Shaping a nanobody against a GNAT acetyltransferase

The target is a GNAT superfamily N-acetyltransferase from Paenibacillus: MNKTERRSLIASLERLAVHTWPALTAHPYADWLVRVSEGTTKRANSVWTSTYGTIPNNPAWLEEVRNSYRRQDLPLIIQISEASPDGLDPMLEGLSFVKEGESTVMIADIEQMMELTSPAKELPLQYTVQDEHDRIWLTDFLEAEDYGAHTYDFYNRVLAGIQSPKGFVSMHRDQRTAALGTSVIQGDWAALLNVVVHPSMRRQGLGRSLLHQLARWSLDQGAVRMYLQVVESNTAAVRLYQSAGFRPLYKYHYRREILA

The starting binder is a nanobody, numbered sequentially along its chain: QVQLVESGGGMVQPGGSLRLSCAASGFTFSNSEMSWVRRAPGKGPEWVSTISGSDDSTSYADSVKGRFTISRDNAKNTLYLQMNSLKPEDTALYYCARIGSKADIAHEMHWGQGTQVTVSS

All structures here are computer models, and all outcomes are predictions from scoring those models, not measurements.

The site combines target strands, including V98 to E100 and R256, with neighboring loops and helices. The binder's E33 in CDR1 and T50 in CDR2 hydrogen-bond to the target backbone at G101 and K99, respectively. CDR3 lies near target G39, P75 and Y147. The framework takes part too, with W47 against target V98 and K99, and V37, P45 and W111 around target I258. Each design is built on the best so far, called the reference, and compared with it.

The G53H edit in CDR2 seems to help predicted binding, and this design becomes the reference. Histidine adds a ring where there was no side chain, yet both residues only graze target S233, and binder A106 loses its contact with target K42. The contacts do not explain the gain.

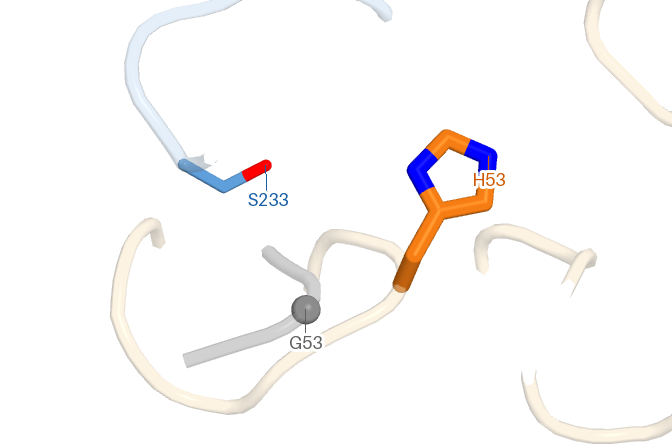
G53H beside target S233, with the old side chain in gray, the new one in orange and target residues in blue. In every panel, a dashed line is a polar contact in that particular model; the text follows the consensus of the predictions, so the two can differ.

Carrying I105Q and H107V in CDR3, the modelled complex appears more stable than the reference. Isoleucine lay against the target's G39 loop, while glutamine bonds backbone to backbone with target T41, rests against Y147 and hydrogen-bonds to Y155. Where histidine only brushed target R256, valine nestles among G39, K42, P75 and I77, its backbone bonding to G39 and R256. Either edit could be responsible, and both carry forward.

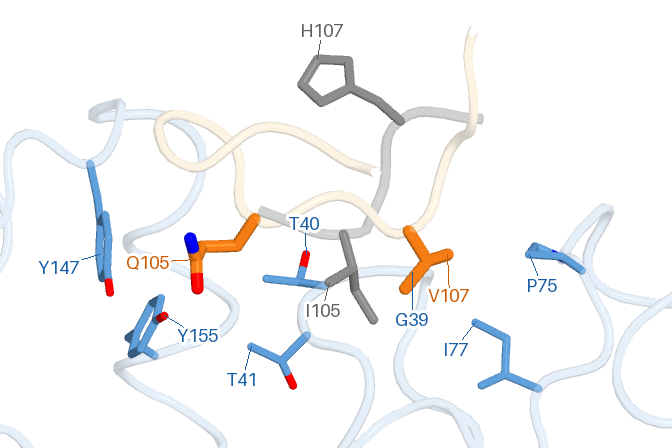
I105Q and H107V near target G39, T41, P75, I77, Y147 and Y155, with the old binder laid onto the new pose.

Here is the call for V107T: predicted binding is down. Threonine has nearly valine's shape, keeps the backbone bonds and even adds a hydrogen bond to target G39, but no longer packs against G39 or P75. A hydroxyl probably suits this partly greasy spot less than a methyl does. Valine stays.

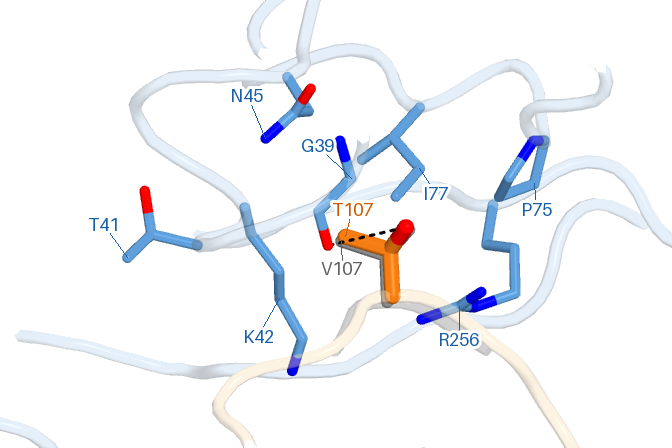
V107T among target G39, K42, P75, I77 and R256.

On the matter of A103G in CDR3, computed binding is essentially unaffected. Either residue bonds to target G148 through its backbone, which suggests the methyl is dispensable. Binder Q105 loses its packing against target Y155 at no evident cost. The reference keeps alanine.

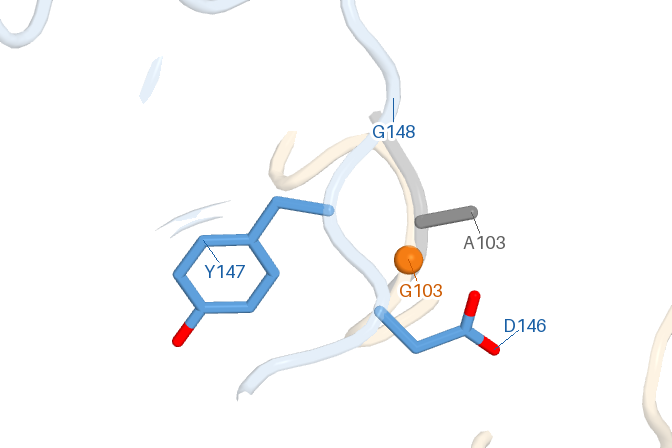
A103G beside target D146, Y147 and G148.

With H53G, the binder is expected to bind far less tightly. In the current reference, histidine leans on target S233 and hydrogen-bonds to it, whereas the glycine design cannot be placed reliably. Losing that contact and loosening CDR2 may both matter. Histidine is retained.

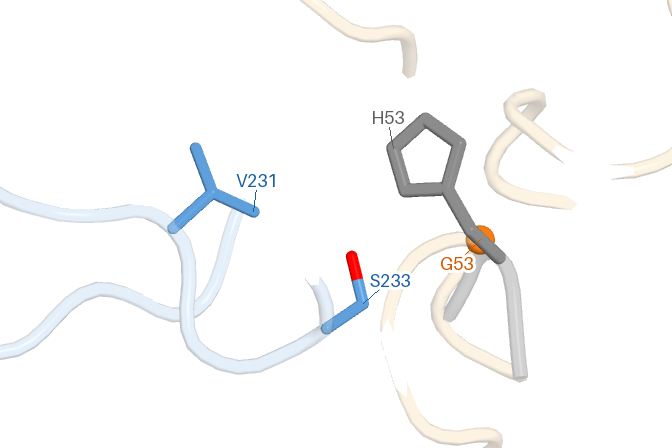
H53G near target V231 and S233, with the variant laid onto the earlier design's pose.

The CDR3 edits A103D, Q105L, V107F and M109P together seem to hurt predicted binding and are dropped. Aspartate gains contact with target Y147, but leucine and phenylalanine lose the hydrogen bonds and close fit of their predecessors. Proline only skims target R256, where methionine rested. The loop appears less well seated, though no single edit can be blamed.

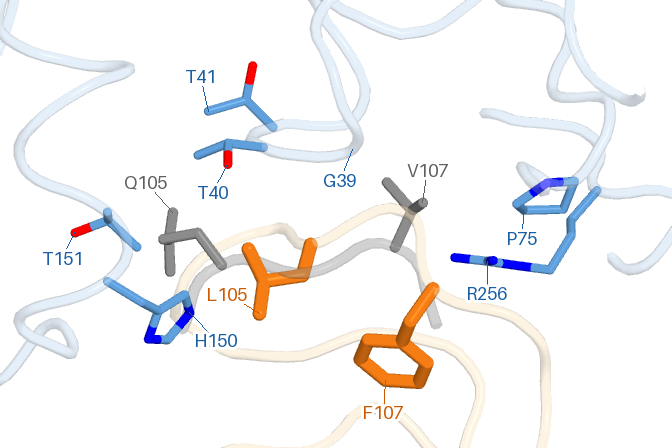
Q105L and V107F near target G39, T41, P75 and R256.

Carrying S32D, D56G, Q105L and E108K, the modelled complex appears less stable than the reference. Binder positions 32 in CDR1 and 56 in CDR2 make little or no contact either way. Lysine gains a salt bridge to target D73, but leucine gives up glutamine's bonds to target T41 and Y155, and CDR3 loses backbone bonds to target G39 and G148. Those losses may outweigh the bridge. None of these edits is kept.

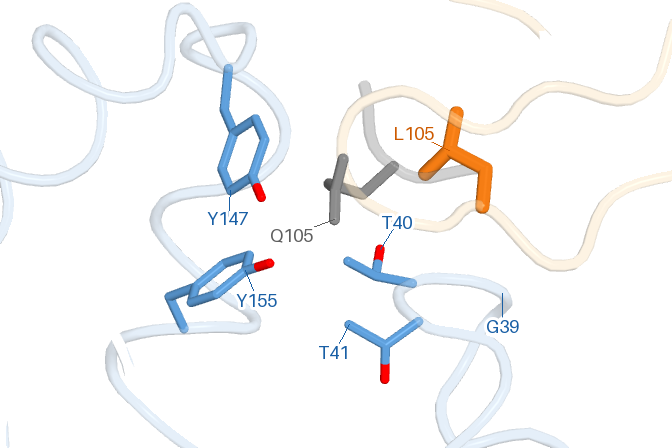
Q105L near target G39, T41, Y147 and Y155.

The call for S52Q and A106L is that predicted binding is up. In CDR2, serine hardly reached target S233, while the longer glutamine hydrogen-bonds to the backbone of both E102 and S233. In CDR3, leucine settles against target G39, which alanine only grazed. Added reach may help at either position, even though binder S57 loses its bond to target E102. Both edits join the reference.

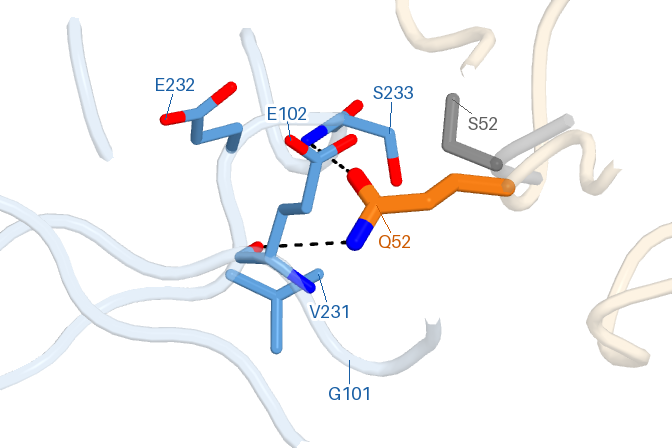
S52Q near target G101, E102, E232 and S233.

As for S57V in CDR2, computed binding improves. By now the serine makes only glancing contact with target E232 and S233. Valine fits against both, and against E102, so its branched side chain plausibly fills space that serine left open. The edit is kept.

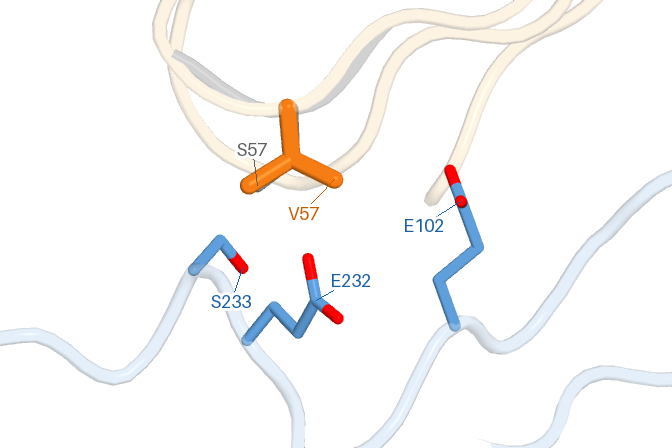
S57V beside target E102, E232 and S233.

With E33Y, Q52S, Q105M and V107G, the binder is expected to bind much less tightly. The edits replace a salt bridge partner of target K42, the hydrogen-bonding glutamines and the valine beside target P75 and I77. With every CDR altered and no trustworthy pose, the causes cannot be separated. The reference stands.

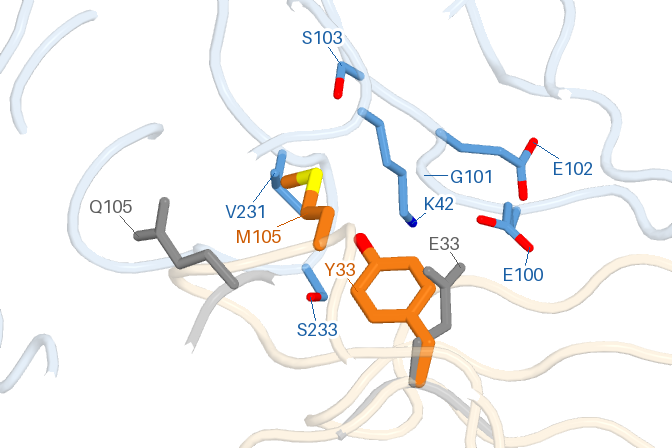
E33Y and Q105M with target K42, E100, G101 and S233, the variant laid onto the earlier design's pose.

The T50E edit seems to hurt predicted binding badly and is discarded. Threonine sits against target K99 and hydrogen-bonds to its backbone, while glutamate yields no dependable pose. Despite the nearby lysine, a longer, charged side chain may not fit so close to the strand, and target E100 could repel it.

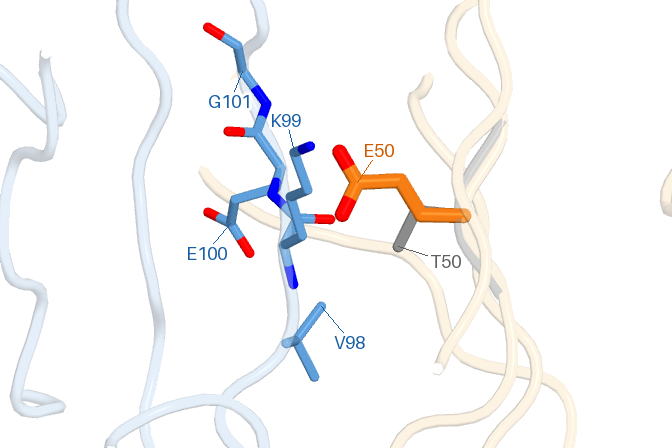
T50E beside target V98, K99, E100 and G101, with the variant laid onto the earlier design's pose.

Carrying Q105K, the modelled complex appears far less stable than the reference. Glutamine's hydrogen bonds to target T41, Y147 and Y155 give way to a faint touch on G39, and binder V107 loses its bond to target R256. A long, positive side chain is perhaps hard to house here without displacing the loop. Glutamine remains.

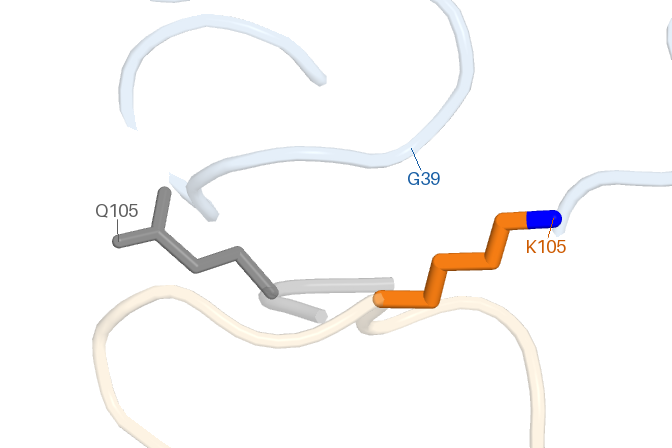
Q105K near target G39, with the old binder laid onto the new pose.

Here is the call for S35T, H53F, Q105V and E108D: predicted binding is up. In CDR1, threonine firms up serine's light contact with target V98. Phenylalanine lies against target V231 and S233, trading histidine's hydrogen bond to S233 for one from its own backbone. Valine gives up the bonds to the target tyrosines but keeps the backbone bond to T41 and fits against T40 and Y147. Aspartate, like glutamate, scarcely meets target R256. Better packing may explain the shared gain, and all these edits carry forward.

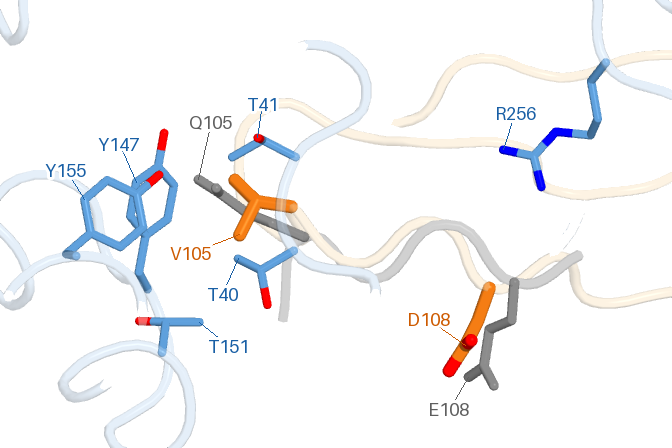
Q105V and E108D near target T40, T41, Y147, Y155 and R256.

On the matter of E33N, computed binding suffers severely. Glutamate forms a salt bridge with target K42 and bonds to the G101 backbone, despite the like charge of E100 nearby. The shorter, neutral asparagine does neither. The pose shifts, and binder T35, P45 and T50 lose packing, which suggests glutamate helps position the whole nanobody. It stays.

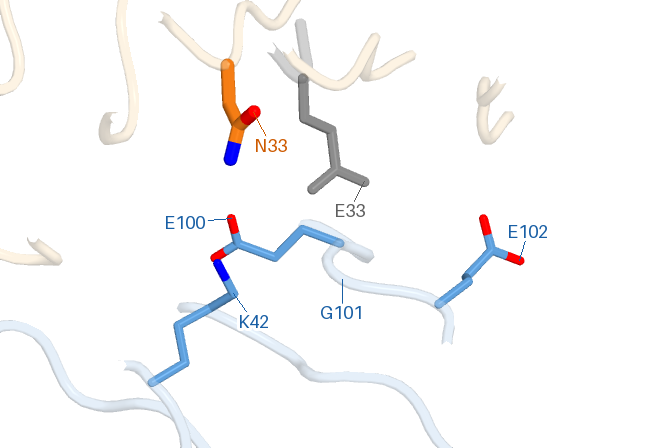
E33N among target K42, E100, G101 and E102.

With V57S and V105L, the binder is expected to bind less tightly, so neither edit is kept. Serine gives up the snug fit against target E102, E232 and S233. Leucine still meets target Y147 but loses T40 and the backbone bond to T41. The earlier S57V result suggests that position 57 accounts for at least part of the drop.

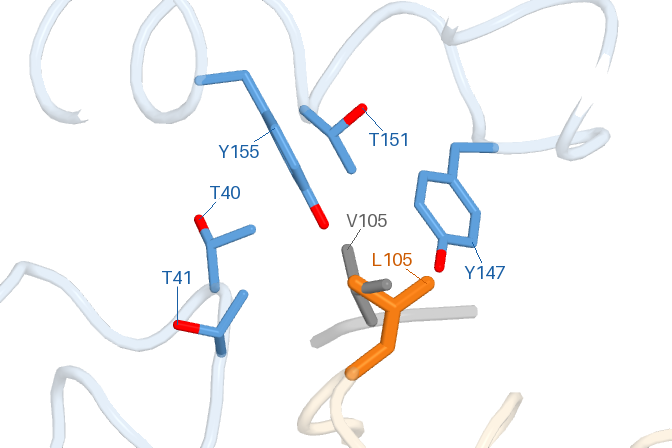
V105L near target T40, T41 and Y147.

The best design overall, predicted to bind far better than the start, differs from it by S35T, S52Q, G53F, S57V, I105V, A106L, H107V and E108D: QVQLVESGGGMVQPGGSLRLSCAASGFTFSNSEMTWVRRAPGKGPEWVSTIQFSDDVTSYADSVKGRFTISRDNAKNTLYLQMNSLKPEDTALYYCARIGSKADVLVDMHWGQGTQVTVSS

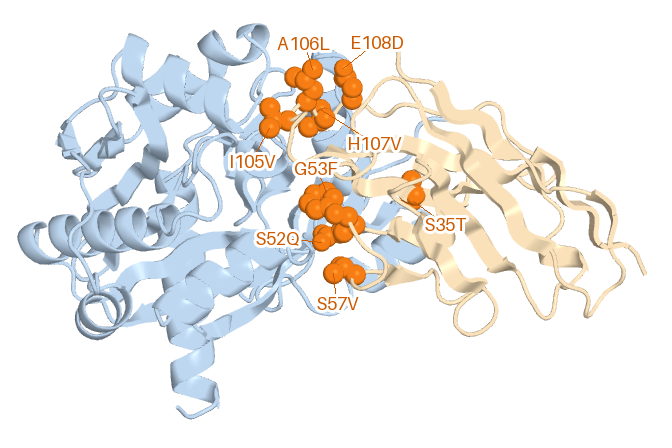
The final complex, with the target in pale blue, the binder in pale orange and side chains that differ from the start as orange spheres.

Against this target, the predictions favor hydrogen bonds to exposed backbone with close packing around them. On the binder, that means glutamate at 33 to reach target K42 and G101, and compact threonine at 50 beside target K99. Near target S233, they favor a ring at binder position 53 and valine at 57, with glutamine at 52 supported only as part of a pair. The framework contacts with target V98 and I258 persist in the best design, though no edit tests V37, P45, W47 or W111.

In CDR3, the predictions favor valine at 107 against target P75 and I77, and a neutral residue at 105, such as valine or glutamine, that preserves the backbone bond to target T41. They argue against asparagine at 33, glutamate at 50, glycine at 53, lysine at 105 and threonine at 107. Leucine at 105 is also suspect: it is never tested alone, but every design carrying it loses that backbone bond and is predicted to bind less well.